Target, a putative transcriptional regulator from Staphylococcus: MRFTDMAVVFDKAQSILNNNHAITESYIPSALEREKFASTFIGNAISMPHGNPKEVLKSHVIVFKHEQGLLWKQNKVKLVFFLAITEADIPIMKKIIHNIADLTENDVDQYLLLDEQVLQKKIMTLIRE
Starting minibinder, 94 residues: GTTYEAEISGRFYPDDPDRVDYRFRLFRNGRLLLEADMKVVDELFDLVILLEELAWASSDPARKAILWQSANALLRIVKARANGRVRIRVREPQ

Predicted complex (target, then binder):
């Protein structure tokens, strides 16, 4: 919950994904490369970092929130959807991106009020729709 | 040197939230490489996925940049339901 900048988010995501055996050692470097070329900030205080699908062993979505907002390059981000989606699950990735893109500023404010366990269950429901 | 250009243009329809009229064109040194017409929002996301896939398949930094910047622009367009025209240009690094 208290992530102060982008680097901390990537470090935390790496730890979670490695503990779940979800990625190769190249995944996080590829996600950093992707962010460098074009930031995954999509507006409404949301970012969607992701890397090369070939470096994902098991698909995961990790949600980080920061009520005051964290610095994501030159943007303030309150919700981070860290995506690690396999090539086989690309159709699910499309649904995830669509549903995240549909989140309004009011939706973001409501999600920030939830604790992380409840939020993660809400996000899993969003993904399935 | 090589110059990549992308143009994304079109509109949303207030009375039909899923309907769009959007076009994507990608050029290298003025030569058209890719053109897509999108009539529904789902097709904008199809294009996002395609651009991401092409960027991961490329070893050329300028090609990666134009493809990823275009994918991001599409996402911002959808999120804002923005009408109009966006142009992106990337030169090959030297």
């Amino acid at each position: 919950m208290r992530f102060t900048d982008m680097a901390v988010v990537f470090d935390k995501a790496q730890s979670i994904l490695n503990n779940n055996h979800a990625i190769t050692e190249s995944y996080i470097p590829s996600a950093l490369e992707r962010e460098k070329f074009a930031s995954t900030f999509i507006g409404n205080a949301i970012s969607m970092p992701h890397g090369n699908p070939k470096e994902v062993l098991k698909s995961h979505v990790i949600v980080f929130k920061h009520e005051q907002g964290l610095l994501w390059k030159q943007n303030k981000v309150k919700l981070v959807f860290f995506l690690a989606i396999t090539e086989a699950d690309i159709p699910i990735m499309k649904k995830i991106i669509h549903n995240i893109a549909d989140l309004t500023e009011n939706d973001v404010d409501q999600y920030l009020l939830l604790d992380e366990q409840v939020l993660q269950k809400k996000i899993m429901t969003l993904i399935r729709e | 040197g090589t110059t990549y250009e992308a143009e994304i243009s079109g509109r949303f329809y207030p009375d039909d939230p899923d309907r769009v009229d959007y076009r994507f064109r990608l050029f290298r040194n003025g030569r058209l490489l890719l053109e897509a017409d999108m009539k529904v929002v789902d097709e904008l996301f199809d294009l996002v996925i395609l651009l991401e896939e092409l960027a991961w398949a490329s070893s050329d930094p300028a090609r990666k940049a134009i493809l990823w910047q275009s994918a991001n622009a599409l996402l911002r367009i959808v999120k804002a339901r923005a009408n109009g025209r966006v142009r992106i240009r990337v030169r090959e690094p030297q």

The site on the target combines helix and loop. One helix offers Ser30, Glu33, Arg34 and Phe37, and others offer Ile90, Met93, Lys94, Ile97, His98, Ala101 and Asp102. Between them lie loop residues from Ala38 to Asn44 and from Met48 to Pro53. It is a mixed surface: greasy patches, positive charges at Arg34 and Lys94, and negative charges at Glu33 and Asp102. The binder meets it with two helices, helix 1 (around residues 41 to 56) and helix 2 (around 61 to 79).

Structures and outcomes here are all computed; no experiment has confirmed which way any mutation shifts binding. Each candidate is compared with the working design, which at first is the starting minibinder.

### Candidate 1: positions 49 and 52

What happens if helix 1 takes Ile49→Glu and Glu52→Arg together?

Predicted binding is much weaker, so the working design stays as it was. Ile49 had rested on the target's Lys94, while Glu52 formed a salt bridge with Arg34 and a hydrogen bond to His50. The model finds no reliable placement for the double mutant. A likely factor is that Arg52 sets a positive charge against Arg34, though the pair is not separated.

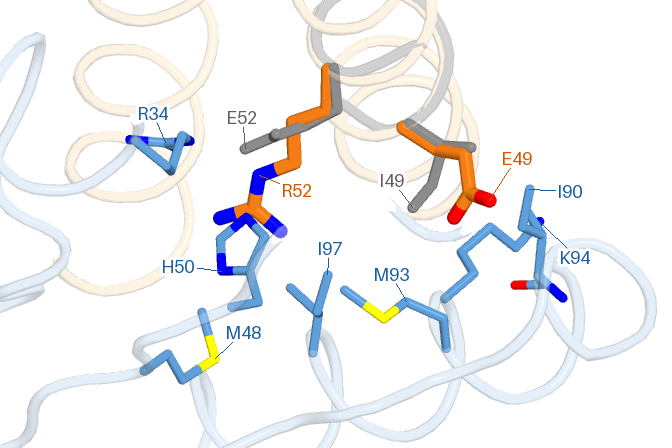
Ile49→Glu and Glu52→Arg laid onto the earlier design's pose, with old side chains gray, new ones orange and target residues, including Arg34, His50 and Lys94, blue. The close-ups each come from a single predicted structure, whose polar contacts are dashed; the description keeps to bonds found in a majority of the models.

### Candidate 2: positions 46 and 56

Does helix 1 gain from Asp46→Trp with Trp56→His?

No: this candidate is far inferior by the score, and neither mutation is kept. Asp46 had paired its charge with the target's Lys94, and Trp56 had covered Ser30, Arg34, Gly51, Asn52 and Pro53. With both replaced, the predicted pose is not dependable. Histidine is smaller than tryptophan and probably covers less of that surface, but the lost charge at 46 may matter as much.

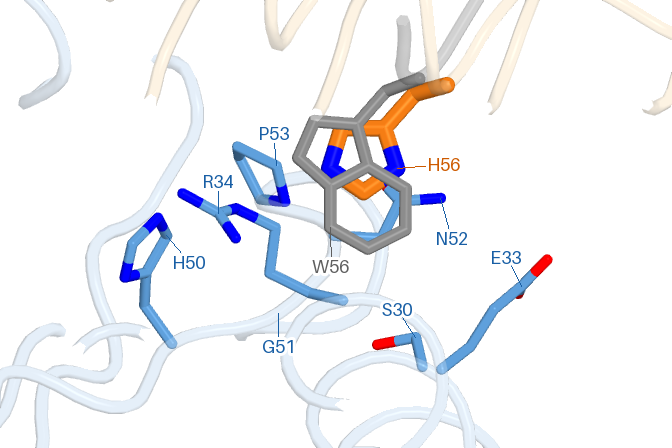
Trp56→His beside target residues Ser30, Glu33, Arg34, His50, Gly51, Asn52 and Pro53.

### Candidate 3: positions 49 and 75

Ile49→Met is in helix 1 and Leu75→Val in helix 2. Do they help as a pair?

The modelled interaction gets stronger, and both mutations enter the working design. Met49 now touches the target's Ile90 and Met93 as well as Lys94, where Ile49 met Lys94 alone. Val75 keeps its neighbors, Ile42 and Ile97. The wider contact at 49 is the visible difference, but the pair does not show which mutation brings the gain.

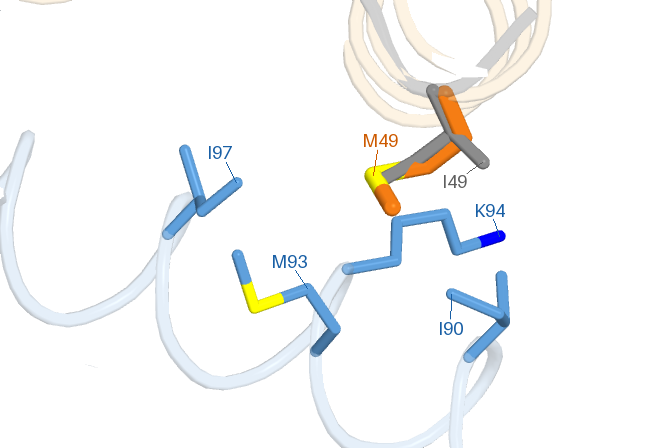
Ile49→Met beside target residues Ile90, Met93, Lys94 and Ile97.

### Candidate 4: positions 45, 64, 72 and 79

How does the working design take Phe45→Ile, Lys64→Phe, Asn72→Ser and Lys79→Glu?

The set is expected to hurt badly, and none of it is carried forward. Phe45 had sat against the target's Lys94, Ile97 and His98; Lys64 against Phe37; Asn72 had bonded to Arg34 and nearby backbone; Lys79 had reached Ile42, Gly43, Asn44 and the backbone of Leu103. No trustworthy pose remains. Losing the aromatic ring at 45 may contribute, but four simultaneous changes leave the cause open.

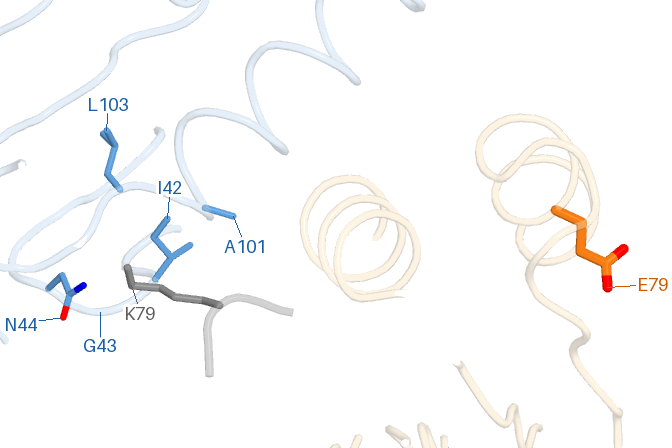
Lys79→Glu laid onto the earlier design's pose, beside target residues Ile42, Gly43, Asn44, Ala101 and Leu103.

### Candidate 5: positions 30, 52, 64 and 68

Would Gly30→Asp, Glu52→Trp, Lys64→Arg and Trp68→His make a better binder?

By the score it is far inferior, and the working design is unchanged. Yet the model shows plenty of contact. Trp52 leans on the target's Met48, His50, Met93 and Ile97, Arg64 pairs with Glu33, and His68 bonds to Arg34; Gln69 and Arg76 gain backbone bonds. Residue 30 meets nothing before or after. What disappears is Glu52's salt bridge with Arg34, which an uncharged tryptophan cannot replace; that is a plausible reason, not an isolated one.

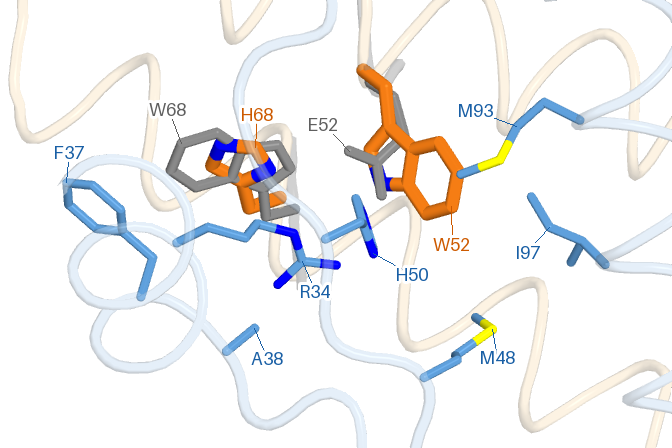
Glu52→Trp and Trp68→His beside target residues Arg34, Phe37, Ala38, Met48, His50, Met93 and Ile97.

### Candidate 6: positions 56, 65, 68 and 79

What follows from Trp56→Asp, Ala65→Val, Trp68→Tyr and Lys79→Phe?

Predicted binding falls sharply, and all four are dropped. The binder shifts in the model, and none of the new side chains holds a lasting contact with the target. Pro61, Asn72 and Val75 lose contacts too. Trading the broad, aromatic Trp56 for a small, charged aspartate is one likely contributor, though the shift cannot be pinned on a single mutation.

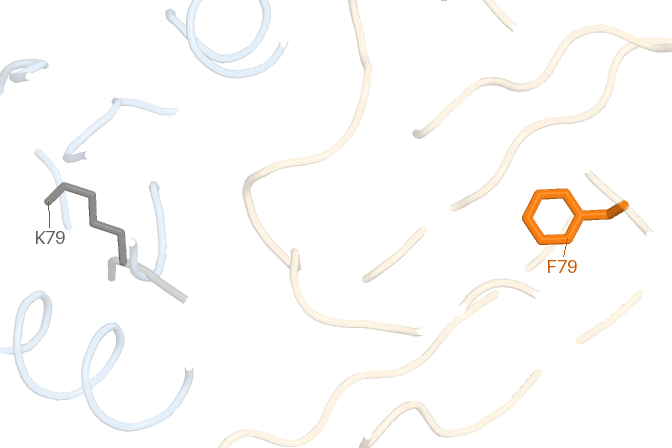
Lys79→Phe, with the old binder laid onto the new pose; no target residue is close enough to be drawn.

### Candidate 7: positions 45 and 65

Can Phe45→Arg in helix 1 and Ala65→Trp in helix 2 improve matters?

The pair is expected to hurt, and by a large margin, so Phe45 and Ala65 remain. Arg45 still touches the target's Lys94 and bonds to His98, but contact with Ile97 is gone. Trp65 stays on Phe37 and adds a bond to its backbone, and Gln69 gains contacts as well. The added bonds do not rescue the score. Perhaps a charged side chain suits this spot less than a greasy aromatic one, but Trp65 could also be at fault.

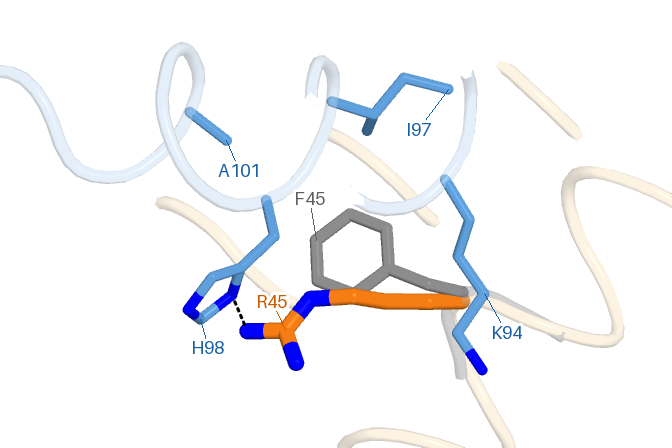
Phe45→Arg beside target residues Lys94, Ile97, His98 and Ala101.

### Candidate 8: positions 20, 72, 74 and 79

Val20→Ala lies in a strand; Asn72→Ser, Leu74→Ile and Lys79→Ala lie in helix 2. Is the combination an advance?

It is superior by the score, and all four mutations join the working design. Ser72 keeps its bonds to the target's Arg34 and the backbone of Ser39, losing only the one to Ala38. Ala79 gives up Lys79's contacts with Ile42, Gly43, Asn44 and Leu103 and rests on Ala101. Elsewhere, Gln69 bonds to the backbone of Phe37, and Arg81 forms a salt bridge with Asp102. That new charge pair may help; positions 20 and 74 touch nothing on the target, so their share is unknown.

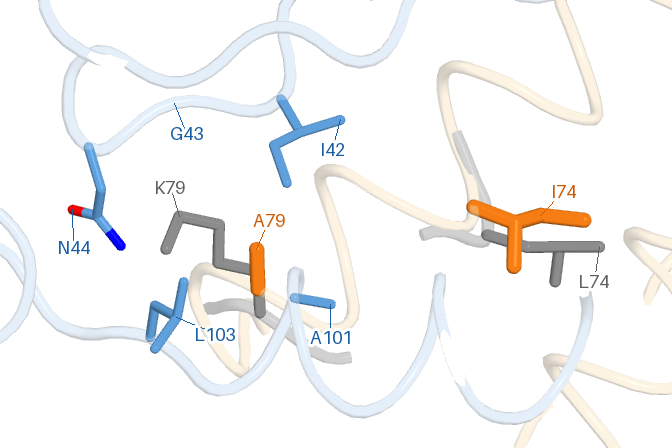
Lys79→Ala and Leu74→Ile beside target residues Ile42, Gly43, Asn44, Ala101 and Leu103.

### Candidate 9: positions 32 and 49

What do Leu32→Arg, in a strand, and Met49→Ile do to the working design?

Almost nothing: predicted binding is level, and the working design keeps Leu32 and Met49. Ile49 still meets the target's Ile90 and Lys94 but loses Met93. Residue 32 lies away from the target in both versions. Isoleucine is also greasy, which may be why the swap costs so little.

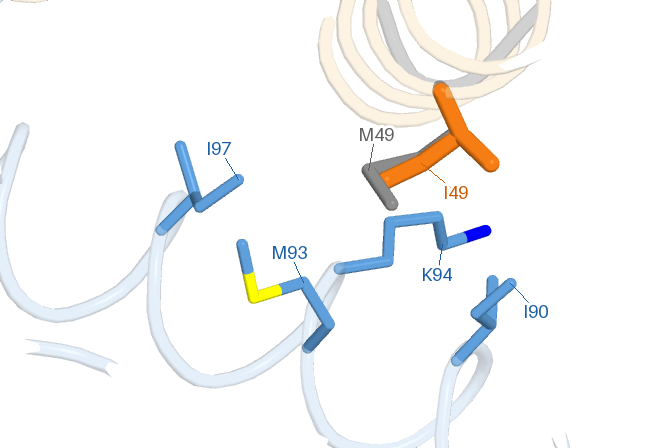
Met49→Ile beside target residues Ile90, Met93, Lys94 and Ile97.

### Candidate 10: positions 64 and 65

Helix 2 now takes Lys64→Val and Ala65→Gly. Better or worse?

The modelled interaction gets much weaker, and both mutations are set aside. Lys64 had paired with the target's Glu33 and rested on Phe37, which Ala65 also touched. The new version has no dependable pose. Valine cannot pair with Glu33, and glycine has no side chain to offer Phe37, but the contacts do not settle which loss matters.

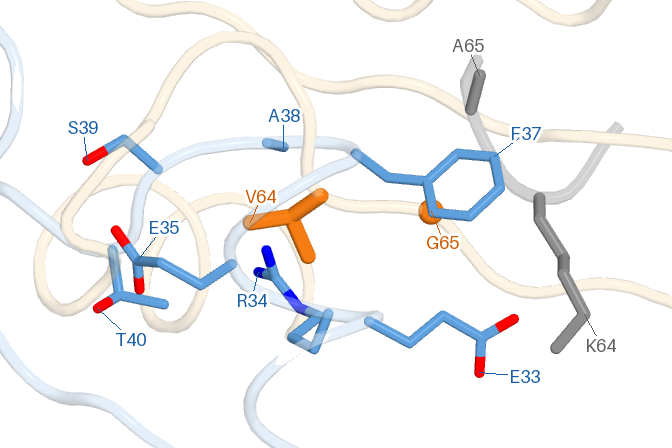
Lys64→Val and Ala65→Gly laid onto the earlier design's pose, beside target residues including Glu33, Arg34, Phe37 and Ala38.

### Candidate 11: positions 49 and 75

Met49→Ile and Val75→Leu restore the starting residues at both positions. Does the score move?

It hardly does; the two versions are about equal, and the working design stands. Ile49 keeps only the target's Lys94, while Leu75 holds Ile42 and swaps Ile97 for Met48. Both positions remain greasy, which may explain the tolerance. The result also cautions against crediting Met49 or Val75 with a fixed benefit.

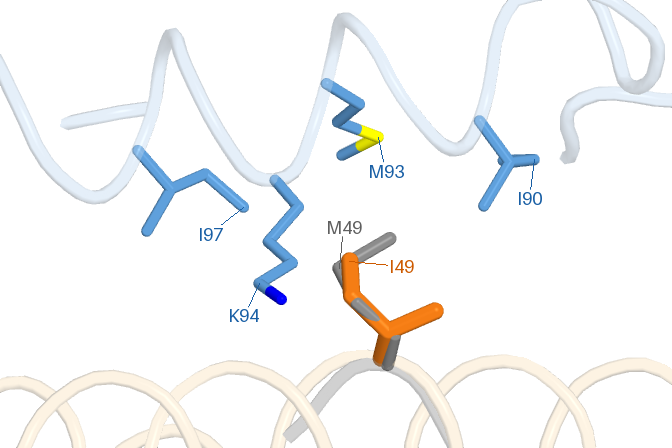
Met49→Ile beside target residues Ile90, Met93, Lys94 and Ile97.

### Candidate 12: positions 52 and 61

Glu52→Gln is a subtle change in size; Pro61→Met is at the start of helix 2. How do they fare?

Very poorly: predicted binding is much weaker, and neither is retained. Glu52 had its salt bridge with the target's Arg34 and its bond to His50, and Pro61 had touched Phe37. Afterward the pose is uncertain. Glutamine is close to glutamate in size but carries no charge, so the lost pairing with Arg34 is a reasonable suspect, with Met61 not ruled out.

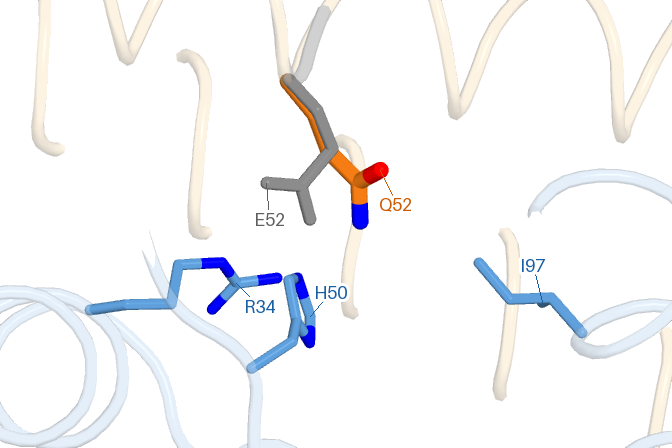
Glu52→Gln laid onto the earlier design's pose, beside target residues Arg34, His50 and Ile97.

### Candidate 13: positions 42, 45, 49 and 52

What if helix 1 takes Asp42→Glu, Phe45→Glu, Met49→Gln and Glu52→Ala at once?

This is far inferior by the score, and helix 1 stays as it was. Asp42 had paired with the target's Lys94, Phe45 had covered Lys94, Ile97, His98 and Ala101, Met49 had met Ile90, Met93 and Lys94, and Glu52 had held Arg34. The model no longer places the binder with confidence. Small, uncharged Ala52 cannot pair with Arg34, which probably hurts, but the four effects are tangled together.

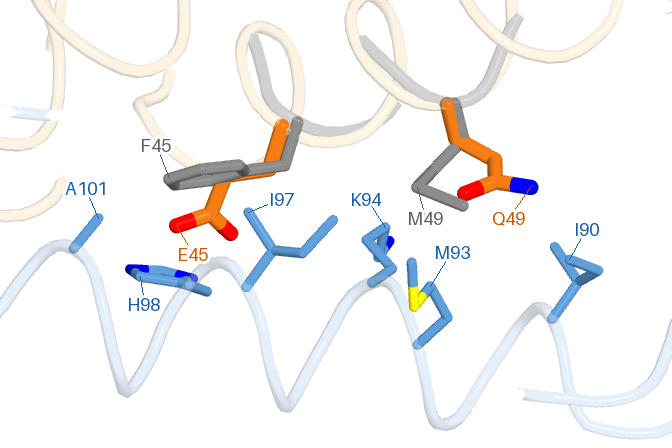
Phe45→Glu and Met49→Gln laid onto the earlier design's pose, beside target residues Ile90, Met93, Lys94, Ile97, His98 and Ala101.

### Candidate 14: positions 61 and 76

Do Pro61→Gln and Arg76→Lys, both in helix 2, change the outlook?

No real difference is predicted, so the working design is kept. Gln61 still touches the target's Phe37, and Lys76 still touches Ile42. With the same neighbors held and the positive charge at 76 preserved, an even result is unsurprising.

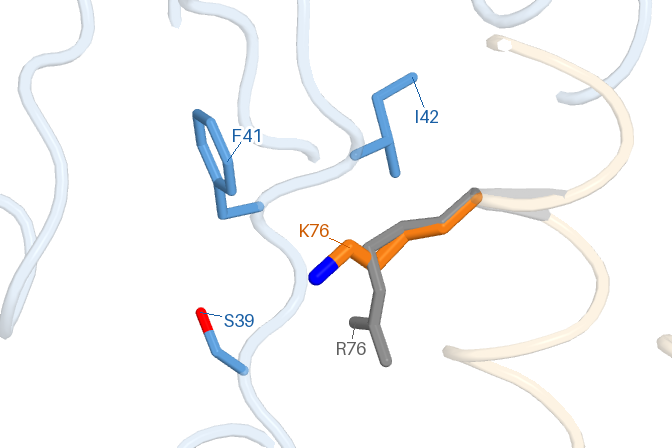
Arg76→Lys beside target residues Ser39, Phe41 and Ile42.

### Candidate 15: positions 56 and 68

Each helix has a tryptophan at the interface. What if they become Trp56→Gln and Trp68→Lys?

The change is expected to hurt severely, and both tryptophans stay. Trp56 had covered the target's Ser30, Arg34, Gly51, Asn52 and Pro53; Trp68 had covered Glu33, Arg34 and Phe37. No dependable pose survives. Two broad aromatic surfaces are lost together, a likely cause that leaves their individual shares unknown.

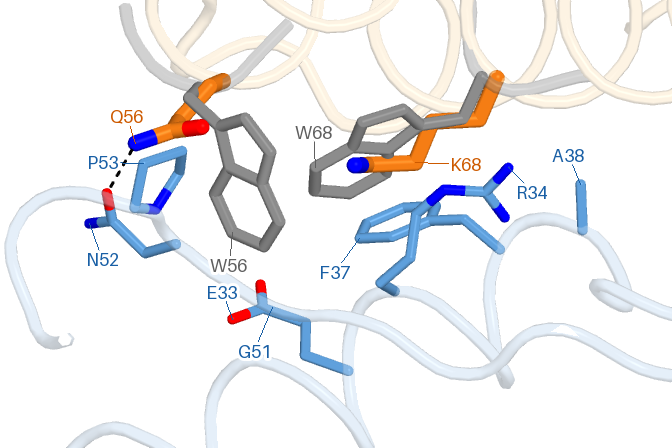
Trp56→Gln and Trp68→Lys beside target residues Glu33, Arg34, Phe37, Ala38, Gly51, Asn52 and Pro53.

### Candidate 16: positions 42 and 49

Can helix 1 afford Asp42→Gly along with Met49→Ile?

It seems so: the score is about the same, and the working design is not replaced. Asp42's salt bridge with the target's Lys94 gives way to a hydrogen bond from the backbone of Gly42. Asp46 also makes added contact with Lys94, and Ile49 keeps Ile90 and Lys94. Lys94 still has a negative partner nearby in Asp46, which may soften the loss.

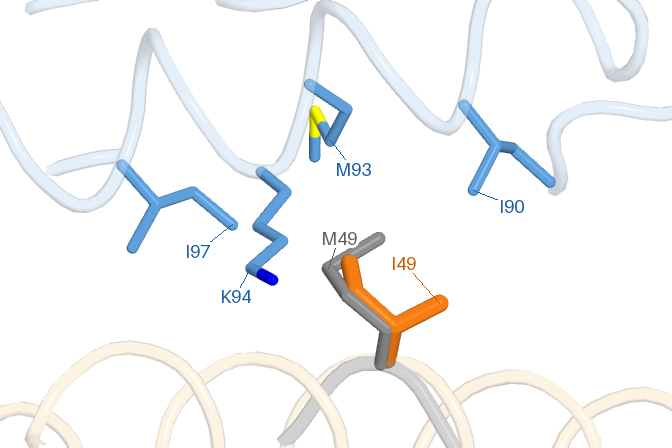
Met49→Ile beside target residues Ile90, Met93, Lys94 and Ile97.

### Candidate 17: positions 56 and 76

How does Trp56→Phe compare when made with Arg76→Lys?

The two designs are predicted to bind about equally, so Trp56 and Arg76 remain. Phe56 touches the same five target residues as Trp56: Ser30, Arg34, Gly51, Asn52 and Pro53. Lys76 stays on Ile42. An aromatic ring, even a smaller one, appears to be enough at 56.

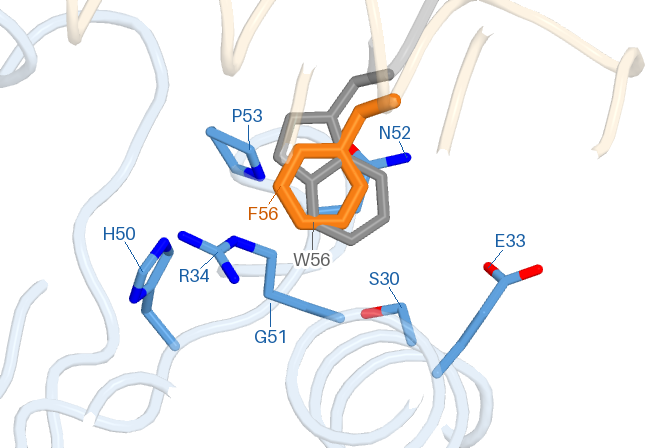
Trp56→Phe beside target residues Ser30, Glu33, Arg34, His50, Gly51, Asn52 and Pro53.

### Candidate 18: positions 49, 68, 72 and 79

Finally, what do Met49→Ile, Trp68→Phe, Ser72→Thr and Ala79→Lys do together?

They leave the score about where it was, and none is adopted. Phe68 keeps the target's Arg34 and Phe37 but loses Glu33; Thr72 keeps both of Ser72's bonds. Lys79 regains Ile42, Gly43 and Asn44 and bonds to the backbone of Ala101 and Leu103. Against that, Lys64 loses its salt bridge with Glu33. Gains and losses may offset one another, though the contacts cannot prove it.

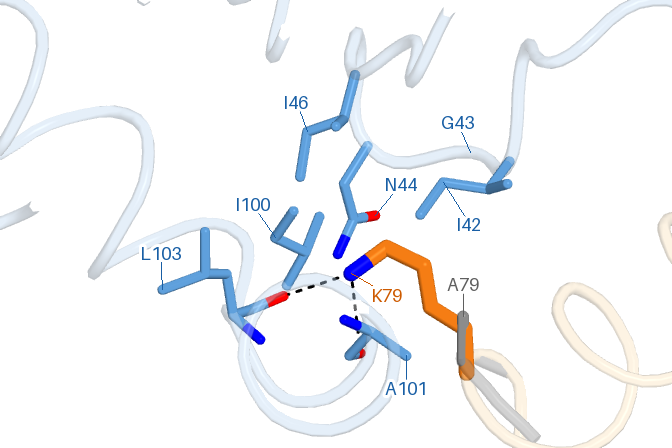
Ala79→Lys beside target residues Ile42, Gly43, Asn44, Ile46, Ile100, Ala101 and Leu103.

### The design that stands

The overall best is the working design formed at candidate 8, predicted to bind better than the start. It carries Val20→Ala, Ile49→Met, Asn72→Ser, Leu74→Ile, Leu75→Val and Lys79→Ala.

Final design: GTTYEAEISGRFYPDDPDRADYRFRLFRNGRLLLEADMKVVDELFDLVMLLEELAWASSDPARKAILWQSASAIVRIVAARANGRVRIRVREPQ

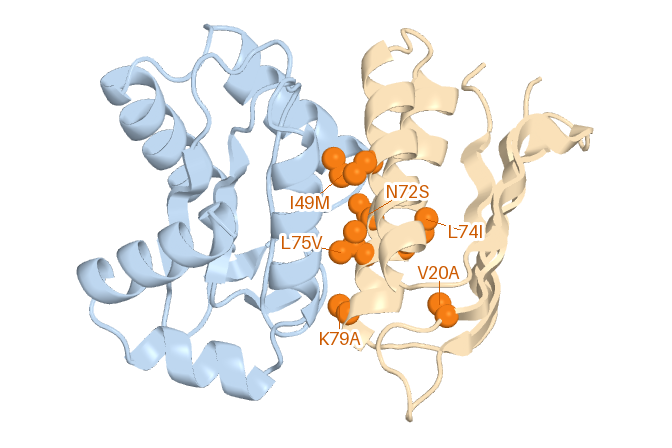
The whole final complex, with the target pale blue, the binder pale orange and the side chains that differ from the start shown as orange spheres.

### What this target wants from a binder

The predictions favor a negative charge at 52, facing the target's Arg34 and His50. Arginine, tryptophan, glutamine and alanine there all fall in much weaker candidates, though always alongside other mutations. They also favor aromatic side chains at 56, where phenylalanine matches tryptophan, and at 45, against Lys94, Ile97 and His98, where isoleucine, arginine and glutamate all appear in losing sets. At 68, facing Arg34 and Phe37, phenylalanine is tolerated, while histidine, tyrosine and lysine occur only in poor combinations.

Other positions look more forgiving. Isoleucine and methionine both serve at 49, and valine and leucine at 75. Position 72 wants a small polar side chain that can bond to Arg34 and the backbone of Ser39; serine and threonine both do. Alanine and lysine are each acceptable at 79. Near Lys94, Asp42 can be spared when Asp46 remains. At 64, a lysine that can meet Glu33 and Phe37 is a sensible default, although its salt bridge can vanish without a predicted cost.

What to avoid, on this evidence, is placing positive charge against Arg34, removing the charge at 52, or stripping the aromatic surface from 45 or 56. Extra contacts alone are a poor guide: candidates 5 and 7 gain several and are still predicted to bind much more weakly.